User: What surface of the Helicobacter protein OMP1609 does this nanobody cover?

Target: MSEEVCVENFLLEYCKKIVTYPQIVEVRSRLLEDDPHTKEIAIYTSPVDMGRVIGKEGKMVSALKAFISGMKAKNGLSYKLVVLASENPYVL

Starting nanobody: EVQLVESGGGLVQPGGSLRLSCAASGFTLNSDVTIGWVRRAPGKGEELVARIDLYDGSTSYADSVKGRFTISADISKNTAYLQMNSLRVEDTAVYYCARLRELDDGDIIYVDYWGQGTLVTVSS

Predicted starting complex, target first:
């Protein structure tokens, strides 16, 4: 995977555009040890922005999963998303 | 009002065991609920370490804790638990009990509510 933009960078940049505190947004990922064709992606936001990322009835986060599954499908990878709150020690 | 109150944290030596409790109030632990434990190590982001879906009793664990941690729930006490065995220094973190929402057959998970956390320190 040379220079191509990964799913993680897409999610990071998209989430930064829709939240109040873009400097807090992080995306981390890993391949599952017991299913190495599944990538688990954790999206971290400020607590006040979780609703913006999740959306009403989960519609935004579901759309994000659909986008990465359809736009950036790579060699049979499946995705799981986890949305968590992050505290940035340098932002009060 | 939903509340989750964690307890059972403390200082323990490597290789030791600790049992965390999560008392729920403002909602009932029932078949519509998924409970999880999230930990935050100093200077690190959060990690979902365990979850239990009370509908069918299914559980999942982060690879970092598989075989060492066990999540459970006692519906009659409205309380969830995390049994932590064979603790390592890297398990040092604040542990949060969380009510989780699951979408897309479990492919999407997010935290709905969480508590104040309980500190677990694993140190010689």
């Amino acid at each position: 995977m040379s220079e191509e933009v990964c799913v993680e960078n897409f999610l990071l940049e998209y989430c930064k555009k829709i939240v109040t505190y873009p400097q807090i947004v992080e995306v981390r990922s890993r391949l599952l040890e017991d299913d190495p064709h599944t990538k688990e992606i954790a999206i971290y936001t400020s607590p006040v922005d979780m609703g913006r990322v999740i959306g009403k009835e989960g519609k935004m986060v579901s759309a994000l999963k659909a986008f990465i599954s359809g736009m950036k499908a790579k060699n049979g990878l499946s995705y799981k998303l986890v949305v968590l709150a992050s505290e940035n020690p340098y932002v009060l | 009002e939903v509340q989750l109150v964690e307890s059972g944290g403390g200082l323990v030596q490597p290789g030791g065991s600790l049992r965390l409790s999560c008392a729920a109030s403002g909602f009932t632990l029932n078949s519509d609920v998924t409970i999880g434990w999230v930990r935050r190590a100093p200077g690190k982001g959060e990690e979902l370490v365990a979850r239990i879906d009370l509908y069918d009793g299914s559980t999942s664990y982060a690879d970092s804790v598989k075989g060492r941690f066990t999540i459970s729930a006692d519906i009659s006490k409205n309380t969830a638990y995390l049994q932590m065995n064979s603790l390592r220094v890297e398990d040092t973190a604040v542990y949060y009990c969380a009510r989780l929402r699951e979408l897309d057959d479990g492919d999407i998970i997010y935290v709905d509510y969480w508590g104040q956390g309980t500190l677990v320190t694993v140190s010689s």

Model: It covers a strand edge, the neighboring helical surface and a loop. All structures and binding effects here are predicted by computer, not measured. Numbering runs sequentially along each chain.

In the binder's CDR3 loop, Asp107 and Ile109 pair backbones with the target strand at Leu81 and Val83. Binder Ile108 and Tyr110 lie against the helical surface, while Asp104 and Asp107 form salt bridges to target lysines. From the framework, Glu46 reaches target Tyr44, and Asp63 and Lys66 meet the target's Glu33–Asp34 loop. Each round is compared with the parent sequence, the best nanobody so far.

User: What does L103V/D104T/G106Y/I108V do?

Model: Leu103 touches target Gly58, Asp104 pairs with target Lys65, Gly106 grazes target Lys80, and Ile108 rests on target Val61, Ser62 and Lys65. The predicted effect is strongly negative, and no reliable complex emerges. Losing a salt bridge while shortening two hydrophobic side chains may be responsible.

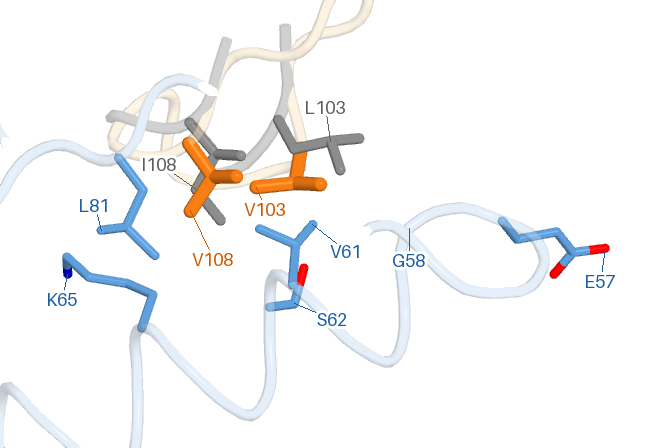
I108V and L103V near target Gly58, Val61, Ser62 and Lys65, with old side chains gray, new ones orange and target residues blue. Here and below, any dashes link polar atoms that lie close in one sampled model; the discussion ignores those that don't recur across predictions.

User: And I109F/V111W?

Model: Ile109 pairs with the target strand, and Val111 brushes target Met50, Val83 and Leu84. Here the predicted effect is negative. The binder's placement is uncertain, but two aromatic rings could crowd the strand edge.

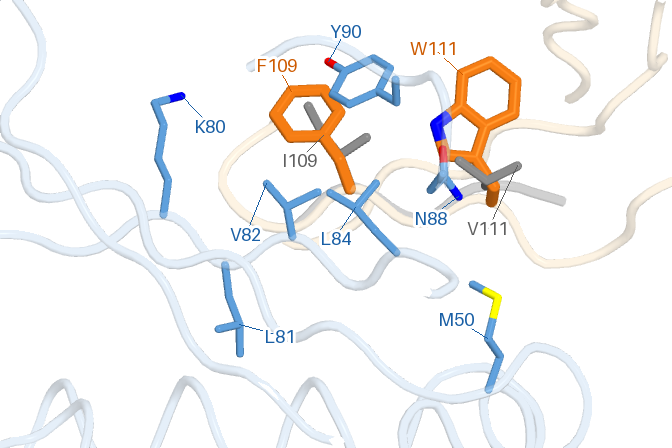
I109F and V111W near target Met50, Val82 and Leu84.

User: What about S31G/V111P?

Model: Ser31, in CDR1, has no lasting target contact, and Val111 has only those light touches. The predicted effect is positive, so both mutations enter the parent sequence. Pro111 now sits against target Met50, while Gly31 stays out of contact. Proline's ring may also steady the loop, though neither mutation is tested alone.

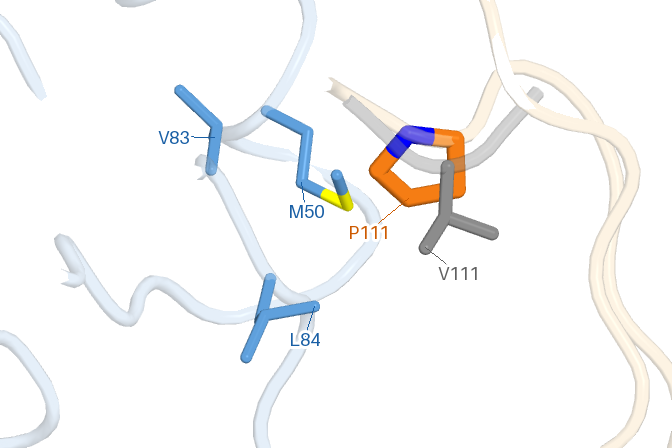
V111P beside target Met50, Val83 and Leu84.

User: How does I108T/I109Q/Y110A/P111L fare?

Model: This stretch spans the helix contact, the strand pairing, Tyr110's contact with target Ile54 and Val83, and Pro111's with target Met50. A large negative effect is predicted, with no dependable binding mode. Stripping hydrophobic surface from positions 108 to 110 is a plausible cause.

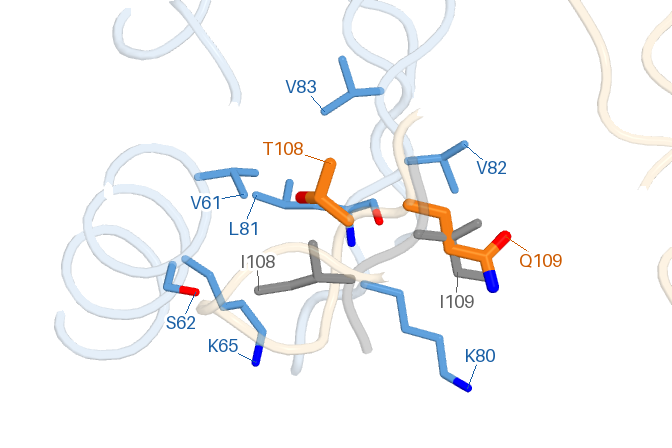
I108T and I109Q, overlaid on the earlier pose, near target Val61, Lys65 and Val82.

User: What happens with T34V/D112E?

Model: Neither Thr34 in CDR1 nor Asp112 in CDR3 steadily touches the target. The predicted effect is positive, and both mutations are kept. The new residues make no steady contact either. Elsewhere, binder Asp63 gains a hydrogen bond to the backbone of target Glu33 but nears the like-charged target Asp34. These contacts do not clearly explain the gain.

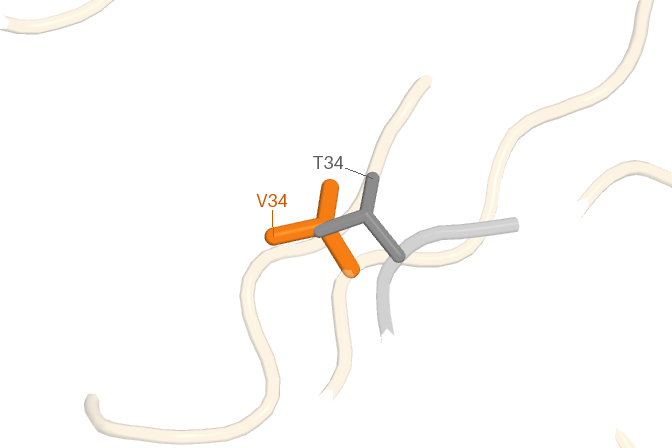
T34V, with no target residue close enough to draw.

User: And D53R/S58V/R101K/I109V?

Model: Asp53 and Ser58 in CDR2 and Arg101 in CDR3 lack stable target contacts, while Ile109 bonds through its backbone to target Leu81 and Val83. This round has a positive predicted effect, and all four mutations join the parent sequence. Val109 preserves the pairing, and binder Asp107 regains a salt bridge to target Lys80 seen in the starting design. Valine suits strands, but the credit cannot be assigned to one mutation.

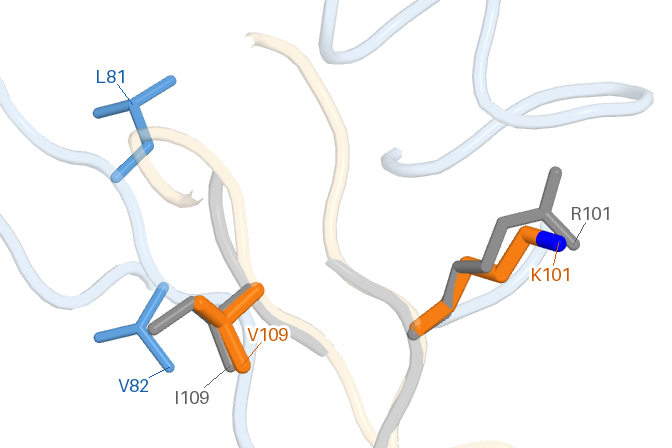
I109V and R101K with target Leu81 and Val82.

User: What does D107Q/I108N/Y110W/P111I give?

Model: Asp107 bridges target Lys65 and Lys80, Ile108 covers target Val61, Tyr110 meets target Ile54, and Pro111 meets target Met50. The effect is predicted to be strongly negative. No convincing complex forms, perhaps because a charge disappears and a hydrophobic contact turns polar.

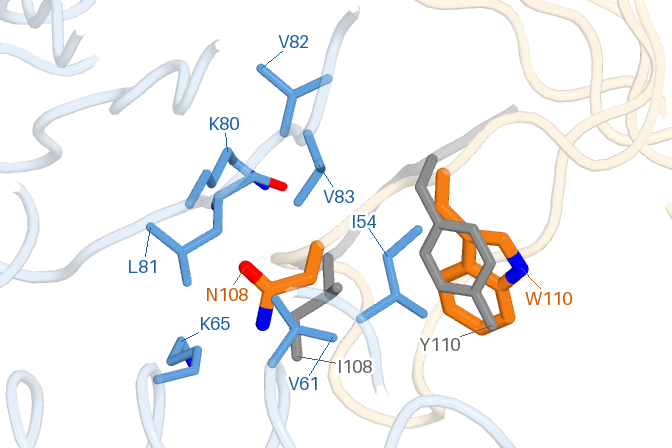
Y110W and I108N, overlaid on the earlier pose, near target Ile54, Val61 and Lys65.

User: How about D107L/I108D/V109W/P111Y?

Model: In order, the original residues engage the target's lysines, helix, strand edge and Met50. Replacing them has a large negative predicted effect and leaves the docking unresolved. The chemistry looks reversed, with leucine facing charges and aspartate facing a largely nonpolar patch.

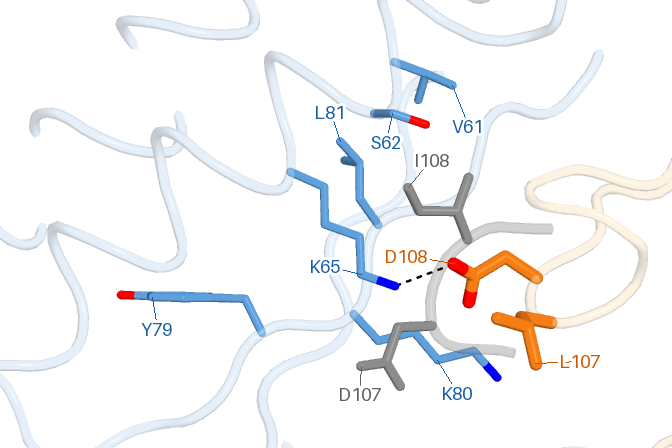
I108D and D107L near target Val61, Lys65 and Lys80.

User: And D104L/P111L?

Model: Asp104 pairs with target Lys65, and Pro111 rests on target Met50. The predicted effect is negative. Both leucines only skim those partners. Binder Tyr110 picks up target Val83, but Asp107 stops packing against target Lys80. The lost salt bridge and the looser Met50 contact could each contribute.

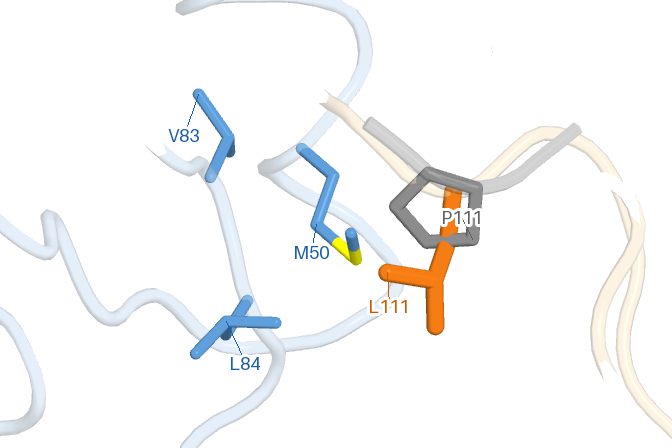
P111L beside target Met50, Val83 and Leu84.

User: What comes of D104P/D107S/I108L/Y110F?

Model: Both aspartates pair with target Lys65, while Ile108 and Tyr110 cover the helical surface. The computed effect is strongly negative, without a trustworthy structure. Since the two hydrophobic swaps are fairly conservative, removing both acids is a natural suspect.

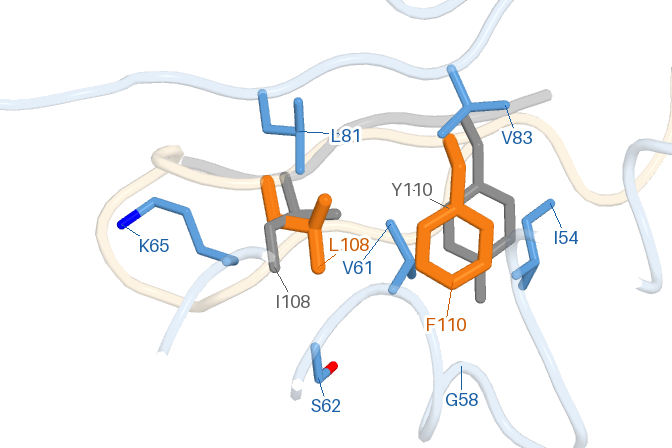
Y110F and I108L near target Ile54, Val61 and Lys65.

User: What about I108V/P111I?

Model: Ile108 touches target Val61, Ser62 and Lys65, and Pro111 touches target Met50. A negative effect is predicted. The shorter Val108 no longer reaches Ser62, and Ile111 leaves Met50, only grazing target Val83 and Leu84. New contact between binder Val109 and target Val82 apparently does not compensate.

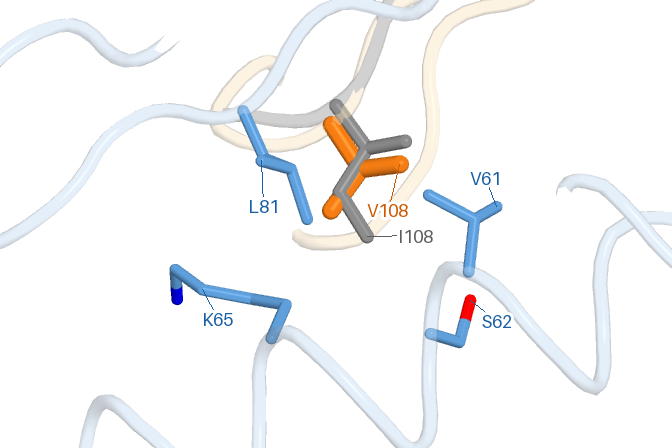
I108V beside target Val61, Ser62, Lys65 and Leu81.

User: And L103I/D104S/V109L/Y110H?

Model: The original residues meet target Gly58, Lys65, the strand edge and Ile54, respectively. The predicted effect is strongly negative. Leu109 keeps the pairing and adds target Val82, and His110 touches target Ile54 and Val83. However, Ile103 makes only glancing contacts and Ser104 no steady one. Binder Ile108 trades target Ser62 for Leu81, and binder Asp63 and Asp107 also lose contacts. Strand pairing seems insufficient when the hold on the helix loosens.

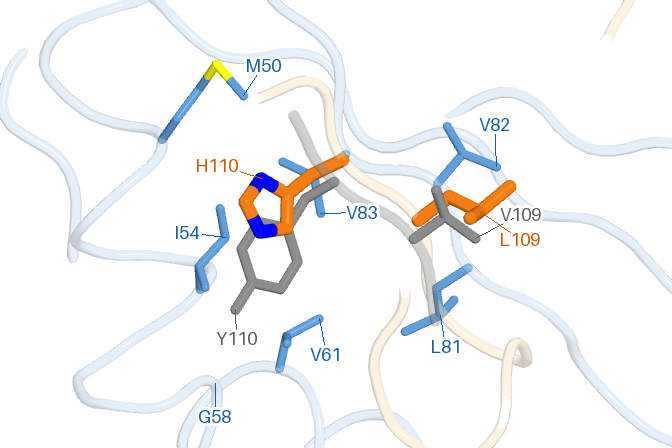
Y110H and V109L near target Ile54, Val82 and Val83.

User: How does G106T/I108F do?

Model: Gly106 lightly touches target Lys80, and Ile108 sits against the target helix. The pair has a large negative predicted effect, and the binder cannot be placed with confidence. Phenylalanine may be too bulky there, or the loop may need glycine's flexibility.

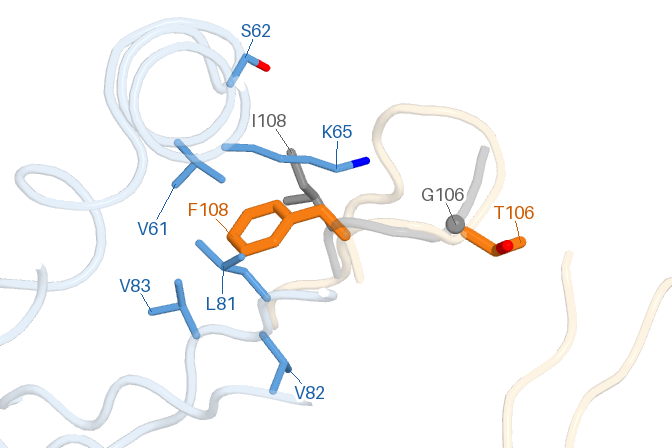
I108F and G106T near target Val61, Ser62 and Lys65.

User: What happens with I108L/V109K/Y110W/P111V?

Model: These positions contact the target's Val61–Lys65 patch, strand edge, Ile54 and Met50. The predicted effect is strongly negative. Trp110 spreads across target Ile54, Gly58, Val61 and Val83, Leu108 shifts from target Lys65 to Leu81, and Lys109 adds target Val82. Meanwhile, Val111 misses Met50, binder Leu103 leaves Gly58, and binder Asp107 loses its bridge to Lys65. The larger ring may displace its neighbors, so more contact at one position need not improve the whole.

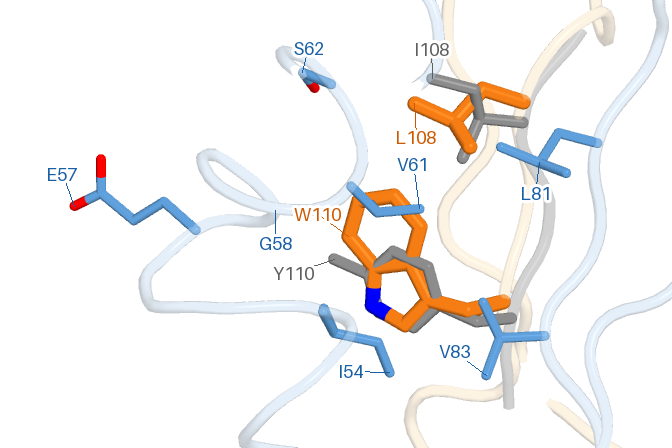
Y110W and I108L near target Ile54, Gly58, Val61 and Leu81.

User: And T28S/V34T/V109L/P111I?

Model: Thr28 and Val34 in CDR1 have no steady target partners, Val109 pairs with the strand, and Pro111 lies on target Met50. The effect is computed as strongly negative. The CDR1 positions remain out of contact, Leu109 keeps the pairing and adds target Val82, and Ile111 contacts target Leu84 instead of Met50. Losing proline may matter, as may undoing the earlier gains that brought in Val34 and Val109.

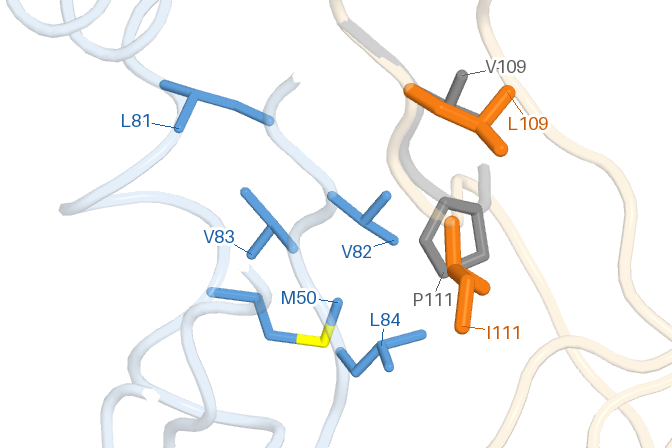
V109L and P111I near target Met50, Val82 and Leu84.

User: What does D104W/D107F do?

Model: Both aspartates form salt bridges with target Lys65, and Asp107 also with target Lys80. The predicted effect is large and negative, with no credible complex. Only the acids change here, which suggests that they matter, though aromatic bulk could also interfere.

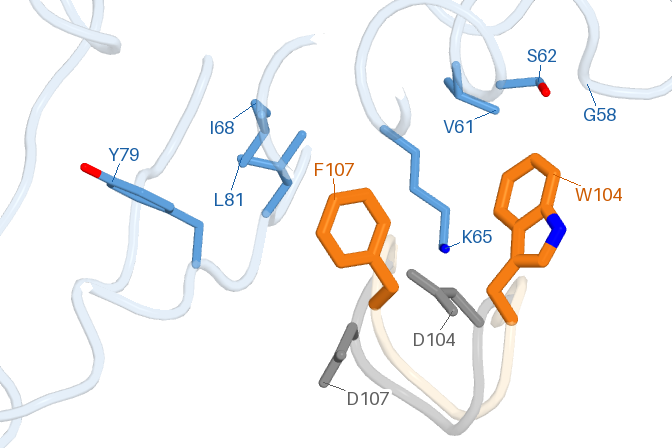
D107F and D104W near target Ser62, Lys65 and Tyr79.

User: Which design is best overall?

Model: It is the parent sequence from round six, carrying S31G/T34V/D53R/S58V/R101K/I109V/V111P/D112E. Relative to the start, the predicted effect is strongly positive, although confidence in the modelled interface is only moderate.

Final nanobody: EVQLVESGGGLVQPGGSLRLSCAASGFTLNGDVVIGWVRRAPGKGEELVARIRLYDGVTSYADSVKGRFTISADISKNTAYLQMNSLRVEDTAVYYCARLKELDDGDIVYPEYWGQGTLVTVSS

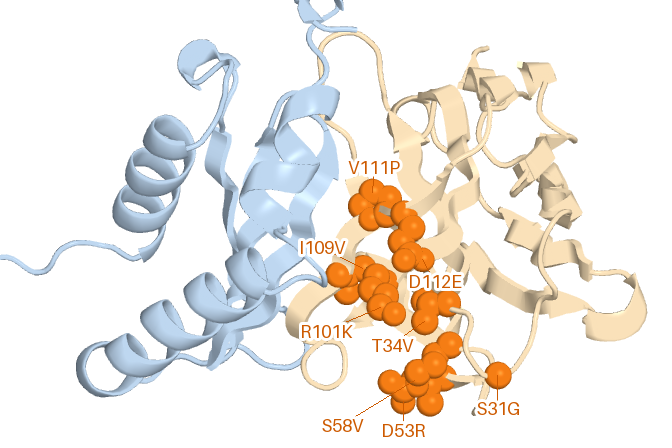
The final complex, with the target pale blue, the binder pale orange and side chains that differ from the start as orange spheres.

User: What does this target want from a binder?

Model: The predictions favor a CDR3 that pairs with the target strand at Leu81 and Val83 while gripping the adjacent helical surface. They favor aspartates at binder positions 104 and 107 for the target lysines, isoleucine at 108 against target Val61, Ser62 and Lys65, and a compact strand former such as valine at 109. Binder Leu103, Tyr110 and Pro111 cover target Gly58, Ile54 and Met50, respectively, with support from framework Arg40, Glu46, Asp63 and Lys66.

They disfavor removing those CDR3 acids, making position 108 polar or changing its shape, enlarging 109, and replacing Tyr110 or Pro111. Because mutations always come in groups, these single-position preferences are inferences. Every predicted gain leaves Asp104, Asp107, Ile108 and Tyr110 intact.